Researcher: How does a binder grip a site made largely of beta strands, where nonpolar side chains lie among charged ones that are costly to strip of water? The target is an SRPBCC family protein from an Actinomycetes bacterium, and the binder is a nanobody, numbered sequentially rather than by an antibody scheme.

Target sequence: MPELRPASHRRCRRAQRVYSGDRSTFAAPGARGFGISHLMGVAREAVTVRLPADRAFDLWTDLSRWATFIDGFARVERTDGSWPGEGAKLVWRSGPAGRGVVTERVVASEPGERFVTQVFEERLRGAQAVLFEPVDVESTRVDMELDYSLTHGGPLSGITDLLFIRRAQTDAIRRTLRRFATEAAEEARL

Starting nanobody: QVQLVETGGGLVQPGGSLRLSCAASGFTSSILIMGWARQVPGKGLEWVSYISLMGNTDYQDSVKGRFTISRDNAKSTVYLQMNSLKPEDTAVYYCATSRRFSTDLDAFDSWGQGTQVTVSS

Modelled complex:
Amino acid sequence: MPELRPASHRRCRRAQRVYSGDRSTFAAPGARGFGISHLMGVAREAVTVRLPADRAFDLWTDLSRWATFIDGFARVERTDGSWPGEGAKLVWRSGPAGRGVVTERVVASEPGERFVTQVFEERLRGAQAVLFEPVDVESTRVDMELDYSLTHGGPLSGITDLLFIRRAQTDAIRRTLRRFATEAAEEARL
Amino acid sequence: QVQLVETGGGLVQPGGSLRLSCAASGFTSSILIMGWARQVPGKGLEWVSYISLMGNTDYQDSVKGRFTISRDNAKSTVYLQMNSLKPEDTAVYYCATSRRFSTDLDAFDSWGQGTQVTVSS
């Protein structure tokens, strides 16, 4: 048995704690490879918004609102009508000098918890995870993570290219989350 | 709600090879990262390798060039090909998965029972 306990139930729990003594299953000195944030091809940021998790999820997945917070979004070109359900497909267009045409396919849609899409564009393929974690009854931590790979990288130069792209994607995610926080605050007044 | 079953461990001589497999069942569409950790006798748990949904990998320095991680997303299965094995690779190897793109230890919410790898003359 590993010394560690899974934490998956904490994210979905209402008020009850089913895990006790988590610290007792993880305390071994000398553990290696823990807690690295430099996984190549992953960009991430987080923000706390003033909206309950279920409402934050609904706002995030409302395509009519994307122009107000998704960095570079110009318009929807196509959707298959099942959005934001699992398996749904979306094609959208970015503004000039942006990302071009972006295709997204929903991989997981867990209201108030997680929204995961596969993202395809000319220079990048990725999986985008948006996580919603209640901080309290009126606010939610929103984490946005992009696991990507480049379509044109060479073996020896791939690390340098990934780091430049990671920085650019992290900045885009940060802009998106800041705008989303503004929209969430306005939504909460309703 | 993800169950993990490791296979492929055993006894091997130094310089030998083993291939570990870990099959996931349950809510497998929720899995974003799969990976391997090991517990060396008398030591704590340490990460060996992980692989993201899109195929991004990393390895502990001591296994780079000798171990290769891969995954088959259609089968929800992760593999660890271990070549040029050394006595210091002797450990219980655990499969783990995360619902996040984080390799922080507390992000791994599902763990297997482990499989013993012994490298000995």

Modeller: Every structure and every effect on binding here comes from a computer prediction, not a measurement. Each trial edits the best design so far, which we call the parent sequence.

Researcher: The first trial makes L105I and D109N in CDR3. Leu105 rests on target Phe26, and Asp109 grazes target Arg11. Is any binding penalty predicted?

Modeller: None; the prediction is a bonus, and both edits are kept. Ile105 now meets target Phe34, while Asn109 has no lasting contact. The binder shifts, bringing its Met54 against target Tyr148 and giving its Asn56 a hydrogen bond to the backbone of target Gly41. That reseating may explain the gain, but neither edit can be credited alone.

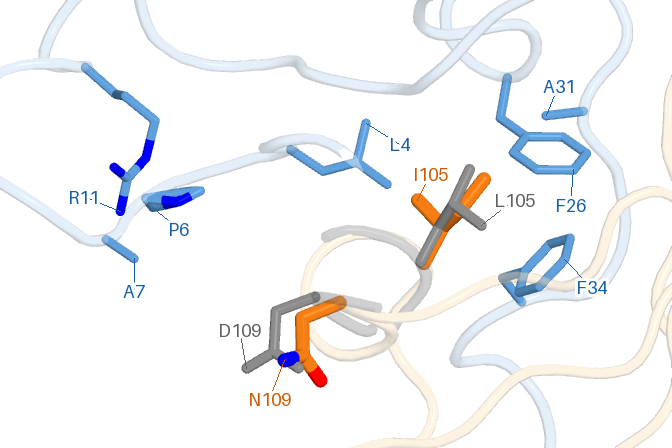
L105I and D109N near target Arg11, Phe26 and Phe34, with old side chains gray, new ones orange and target residues blue. Only one of the repeated predictions is pictured each time, with dashes for its possible hydrogen bonds; a bond that most other predictions lack is treated as absent in the text.

Researcher: Next come S30L in CDR1 and S102A in CDR3. Ser30 brushes target Arg114, and Ser102 brushes target Arg44 and Glu145. Is this variant modelled as a poorer binder than the parent sequence?

Modeller: No, as a better one, and both edits carry forward. Leu30 lies against target Val107 and Val116, with a backbone hydrogen bond to target Arg114, and Ala102 settles against target Arg44. Leucine plausibly covers a nonpolar patch that serine is too small and polar to use, though the alanine may contribute.

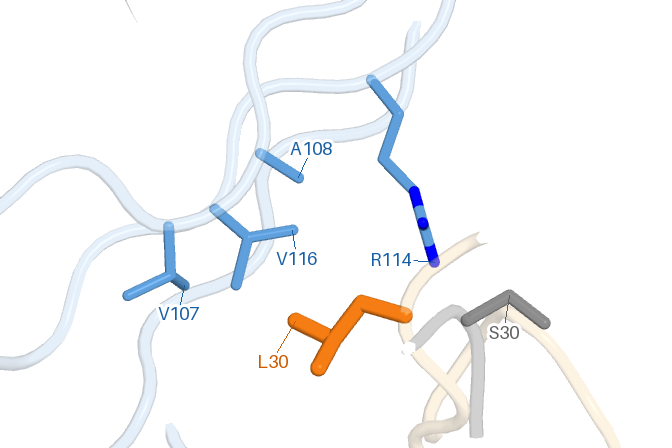
S30L beside target Val107, Ala108, Arg114 and Val116.

Researcher: Now take I33Y in CDR1, D58R in CDR2 and N109S in CDR3. Only Asp58 reaches the target, lightly, at Gly35 and Leu39. Do these edits give better predicted affinity?

Modeller: Yes, better predicted affinity, so all three join the parent sequence. Arg58 leans on target Phe26, Tyr33 skims target Val42 and Asp147, and Ser109 stays free. The binder gives up contacts with target Gly33 and Phe34, while its Met54 gains target Gln118 and Phe120 and a backbone hydrogen bond to target Arg125. Arginine's flat, positive end suits an aromatic ring, which may be part of the benefit.

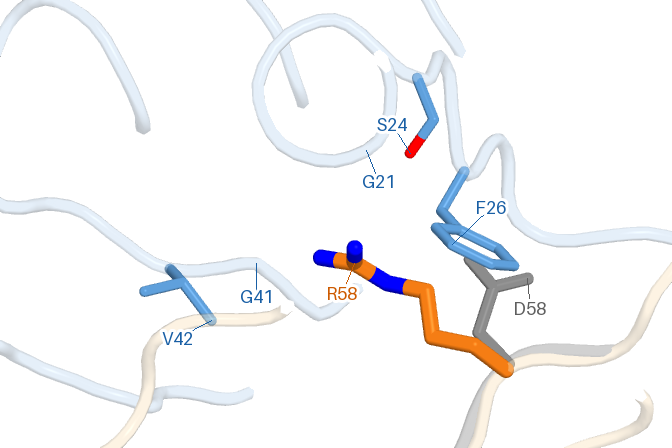
D58R near target Ser24, Phe26 and Val42, with the old binder laid onto the new pose.

Researcher: What about L30S, T57A and D104S? Leu30 covers target Val107, Ala108 and Val116, Thr57 in CDR2 grazes target Met40, and Asp104 in CDR3 sits near the like charge of target Asp22. Would they help or hurt?

Modeller: They are predicted to hurt badly, and are dropped. Ser30 keeps the backbone bond to target Arg114 but leaves the nonpolar patch. Ala57 and Ser104 make only light contacts, and binder Arg100 loses its salt bridge to target Asp143. These losses probably outweigh any relief of charge repulsion.

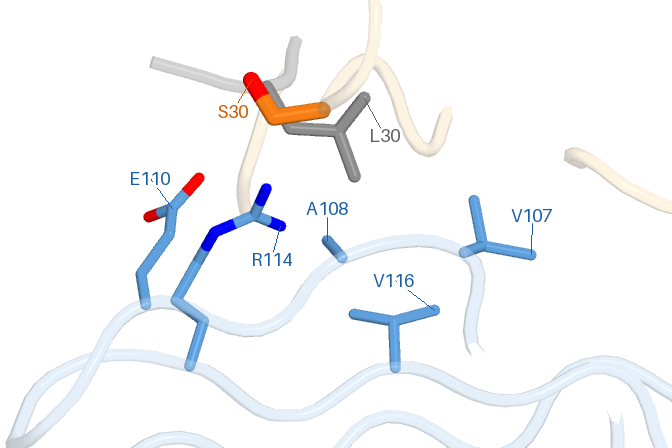
L30S with target Val107, Ala108, Arg114 and Val116.

Researcher: Another trial combines Y33I, S52K and F101H. Tyr33 skims target Val42 and Asp147, and Ser52 in CDR2 hydrogen-bonds to that aspartate. Phe101 in CDR3 lies across target Ala127, Ala129, Glu145 and Asp147. Any binding penalty?

Modeller: Yes, a large predicted penalty, so the parent sequence stays. The variant cannot be placed reliably, leaving no new contacts to interpret. Lysine may be too long for serine's place despite its attractive charge, and histidine is a more polar cover for the target's alanines.

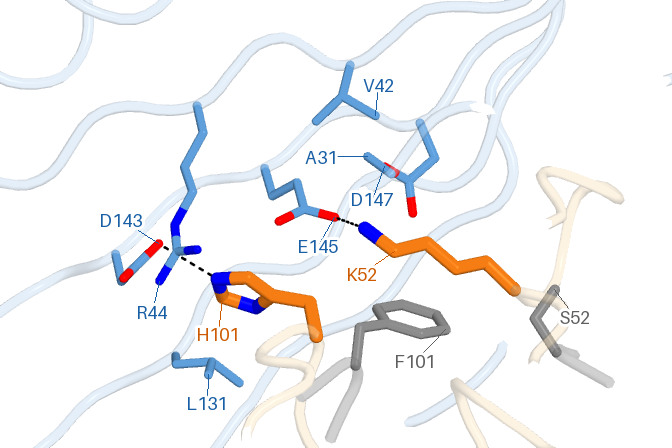
F101H and S52K with target Val42, Arg44, Glu145 and Asp147.

Researcher: R58L and F101E replace the arginine on target Phe26 and the ring over those alanines. Is this variant expected to be a poorer binder?

Modeller: Yes, a far poorer one in the prediction, and it is set aside. It docks differently, with Leu58 on target Val18. Glu101 forms a salt bridge with target Arg44 but also sits near the negative target Glu145. The new ion pair apparently cannot make up for that repulsion and the lost packing.

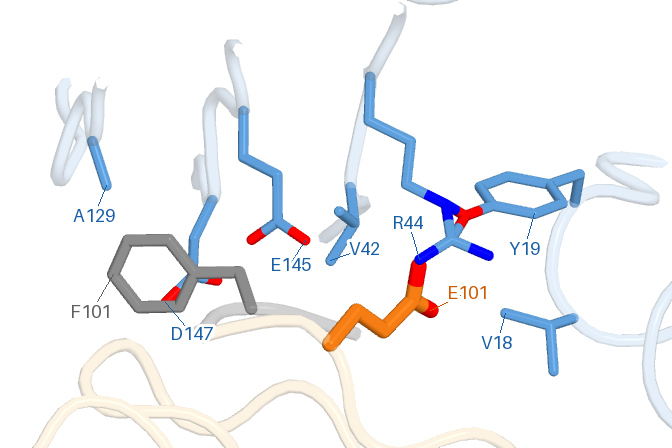
F101E among target Val42, Arg44, Ala129, Glu145 and Asp147.

Researcher: L30S and R58D restore two starting residues, replacing the leucine on the target's valine patch and the arginine on target Phe26. Does that give better affinity than the parent sequence has?

Modeller: No, much poorer computed affinity, so neither is kept. Ser30 retains only its backbone bond, and Asp58 just reaches target Phe26 and Ala27. This suggests that at least one of the larger side chains matters, without showing which.

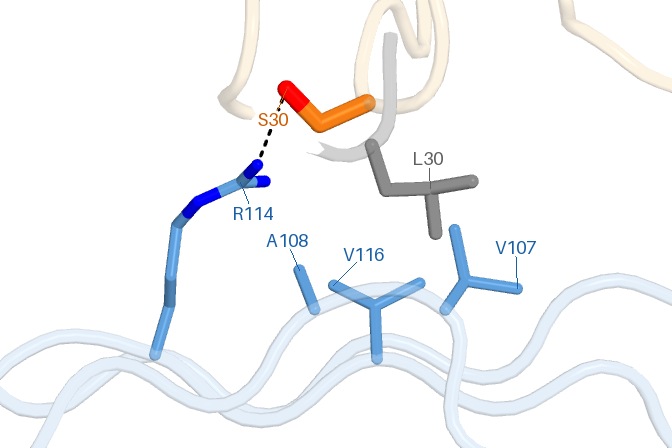
L30S next to target Val107, Ala108, Arg114 and Val116.

Researcher: Consider Y50F in CDR2 and R100F in CDR3. Tyr50 brushes target Phe26. Arg100 lies against target Leu131 and forms salt bridges with target Asp143 and Glu145, though target Arg44 is close. Help or hurt?

Modeller: They hurt the modelled interaction greatly and are discarded. The binder takes a different pose, with Phe50 out of steady contact and Phe100 against target Cys12, Leu131 and Asp143. A ring can cover leucine but cannot balance the acids' charge, a likely part of the cost.

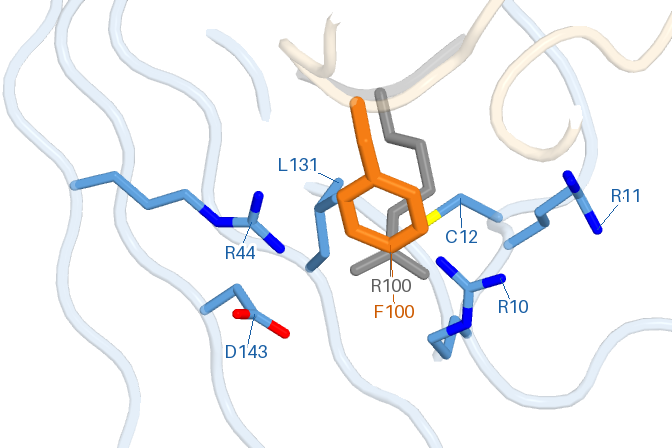
R100F near target Cys12, Leu131 and Asp143, with the old binder laid onto the new pose.

Researcher: Then there are R58Q and D106L. Arg58 rests on target Phe26, while Asp106 in CDR3 has no stable partner on the target. Do they carry a penalty?

Modeller: Yes, a predicted penalty, and the parent sequence stands. Neither new residue holds a target contact. Losing the arginine's contact with the ring is the simplest explanation, although the leucine could affect its own loop.

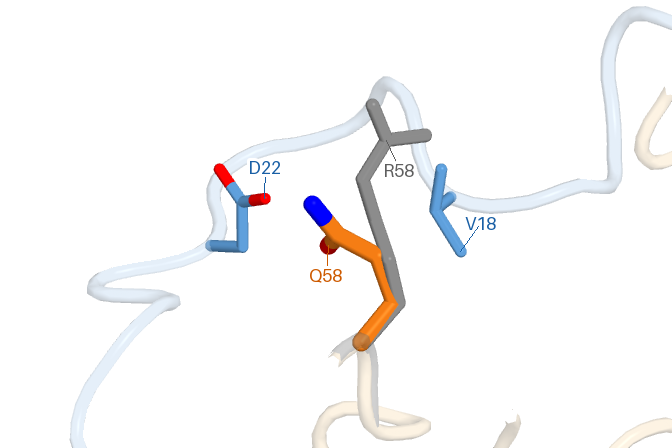
R58Q with target Val18 and Asp22, the old binder laid onto the new pose.

Researcher: How about N56Q, F101Y and T103A? Asn56 in CDR2 touches target Met40 and hydrogen-bonds to target Asp147 and the backbone of target Tyr148. Phe101 covers the target's alanine pair, and Thr103 grazes target Asp22. Is this a poorer binder?

Modeller: Yes, it is predicted to be far poorer, and is not retained. No dependable bound arrangement emerges. Glutamine adds only a methylene and tyrosine only a hydroxyl, but either might spoil a close fit.

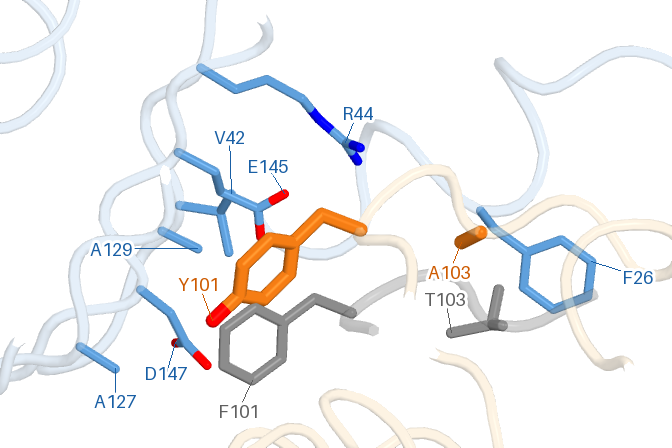
F101Y and T103A with target Ala127, Ala129, Glu145 and Asp147.

Researcher: S52I and N56K replace both CDR2 residues that hydrogen-bond to target Asp147. Do they improve affinity?

Modeller: No, expected affinity is much poorer, and both are dropped. The binder's placement is too uncertain to describe. I infer that this aspartate favors short, well-aligned hydrogen-bond donors: isoleucine's side chain cannot donate, and lysine's charge does not guarantee the geometry.

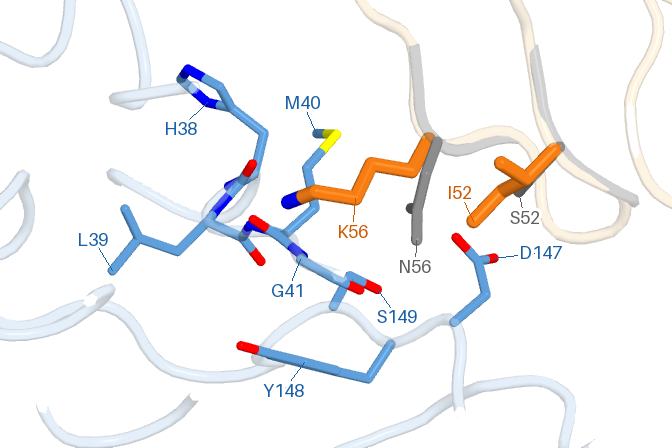
N56K and S52I near target Met40, Asp147 and Tyr148, with the variant laid onto the earlier design's pose.

Researcher: Take L30Y, R58G and Y59K. Leu30 sits on the target's valine patch and Arg58 on target Phe26, while Tyr59 in CDR2 has no regular contact. Would these help or hurt?

Modeller: Hurt, by a wide predicted margin, so the parent sequence is unchanged. Tyr30 hydrogen-bonds to target Glu86 and meets target Ala108 and Arg114, leaving the valines. Gly58 and Lys59 hold nothing on the target, and binder Met54 loses target Gln118 and Phe120. The new polar contacts seem a poor trade for that packing.

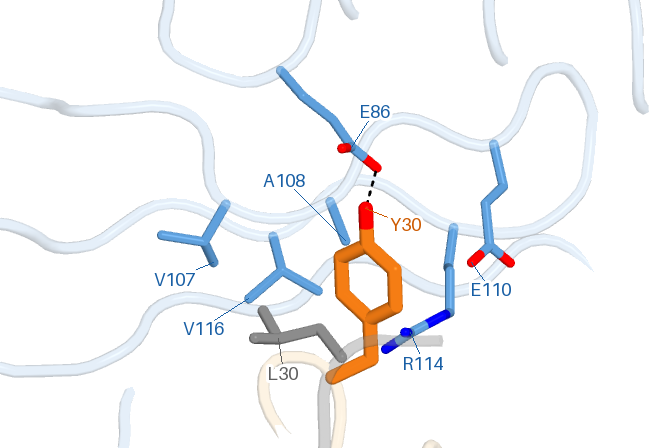
L30Y among target Glu86, Val107, Ala108, Arg114 and Val116.

Researcher: T57R and Y59L change the threonine grazing target Met40 and that same unengaged tyrosine. Any binding penalty there?

Modeller: None is predicted, and no bonus either, so the parent sequence stays. Arg57 still only skims target Met40, and Leu59 brushes target Phe34 and Gly35. Both positions appear peripheral enough to accept quite different chemistry.

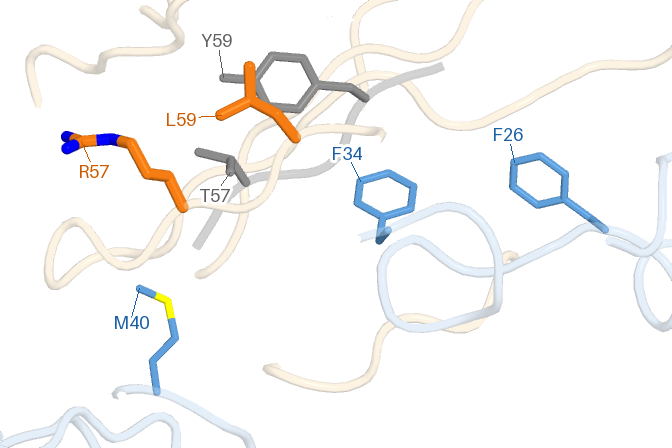
T57R and Y59L with target Phe26, Phe34 and Met40.

Researcher: R58F and R100Y put rings in place of the arginines on target Phe26 and on target Asp143 and Glu145. Is the variant a poorer binder than the parent sequence?

Modeller: Yes, poorer as modelled, and it is left behind. Phe58 lies against target Gly33 instead. Tyr100 keeps target Leu131 and hydrogen-bonds to target Glu113, but the salt bridges are gone. Bulk alone does not seem to replace what these arginines supply.

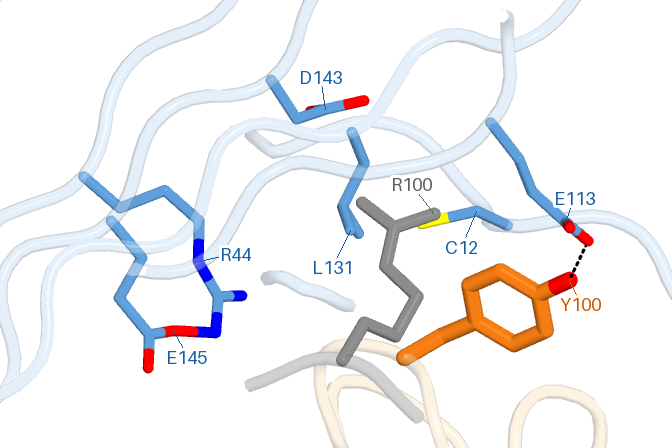
R100Y with target Glu113, Leu131, Asp143 and Glu145.

Researcher: What of Y50F, T57S and D106E? Tyr50 and Thr57 lightly touch target Phe26 and Met40 respectively, and Asp106 has no steady partner. Do these give better affinity?

Modeller: No, far poorer predicted affinity, and none is kept. The binder adopts a different pose in which none of the three engages the target. Such faint original contacts do not explain so large a loss.

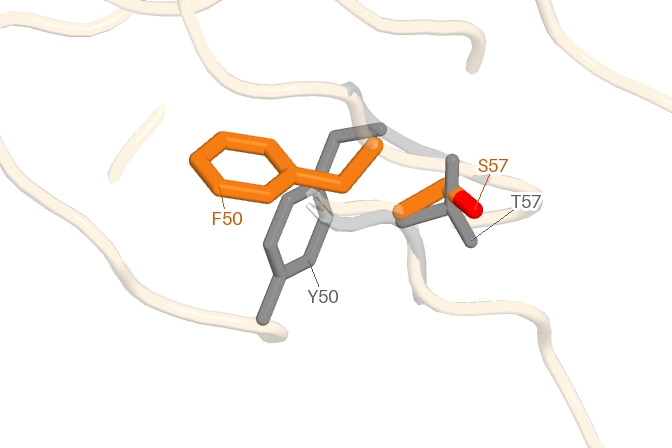
Y50F and T57S, with the old binder laid onto the new pose and no target residue near enough to draw.

Researcher: In CDR3, A102V and D104R alter an alanine that now brushes target Arg44 and Glu145, and the aspartate near target Asp22. Would they help or hurt the interaction?

Modeller: They are predicted to hurt, and are not adopted. Val102 presses against target Arg44, while Arg104 finds no stable partner, so reversing the charge yields no salt bridge. Valine might crowd the loop, but the contacts leave the cause unclear.

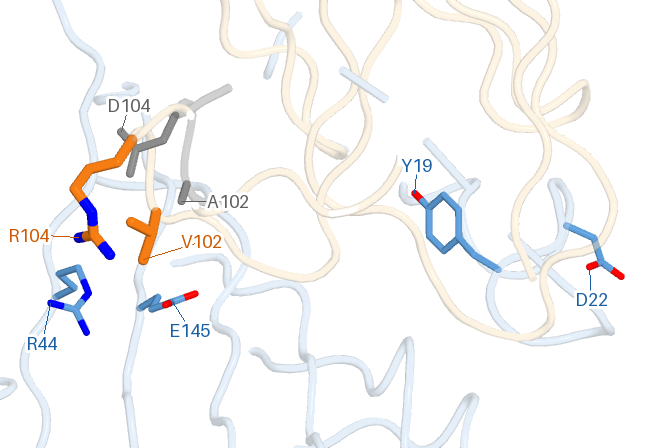
D104R and A102V with target Tyr19, Asp22, Arg44 and Glu145.

Researcher: Which design comes out best overall?

Modeller: The one from the third trial, carrying S30L, I33Y, D58R, S102A, L105I and D109S relative to the start. It is predicted to bind far better than the starting nanobody, with a confidently modelled interface.

Final sequence: QVQLVETGGGLVQPGGSLRLSCAASGFTSLILYMGWARQVPGKGLEWVSYISLMGNTRYQDSVKGRFTISRDNAKSTVYLQMNSLKPEDTAVYYCATSRRFATDIDAFSSWGQGTQVTVSS

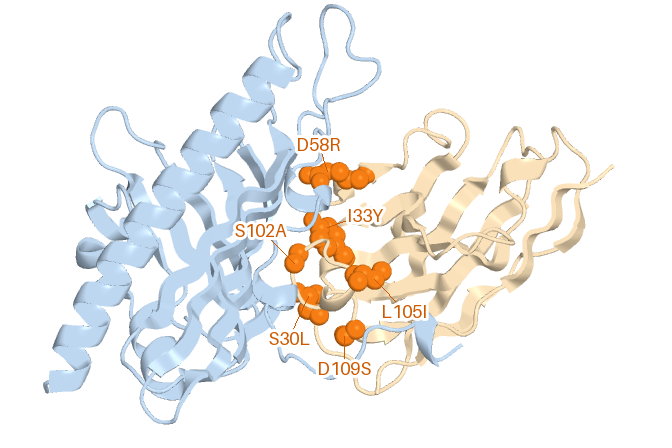
The whole final complex, with the target pale blue, the binder pale orange and side chains that differ from the start as orange spheres.

Researcher: So what does this target want from a binder?

Modeller: Edits always come in groups here, so each position's preference is an inference. The predictions favor matching the target's acidic strand closely: short donors at binder positions 52 and 56 for target Asp147, and arginine at 100 for target Asp143 and Glu145. They favor nonpolar cover alongside, with binder Phe101 over target Ala127 and Ala129 and binder Leu30 on target Val107 and Val116, plus binder Arg58 against target Phe26. Binder Met54 near target Phe120 and binder Arg99 paired with target Glu110 also carry the modelled interface, though neither is varied.

Binder positions 57 and 59 look more tolerant. The predictions disfavor variants with longer side chains at 52 and 56, more polar ones at 101, rings at 100, serine or tyrosine at 30, or a replacement for Arg58. They also argue for keeping binder Tyr50, since both variants lacking its hydroxyl dock differently and fare far worse.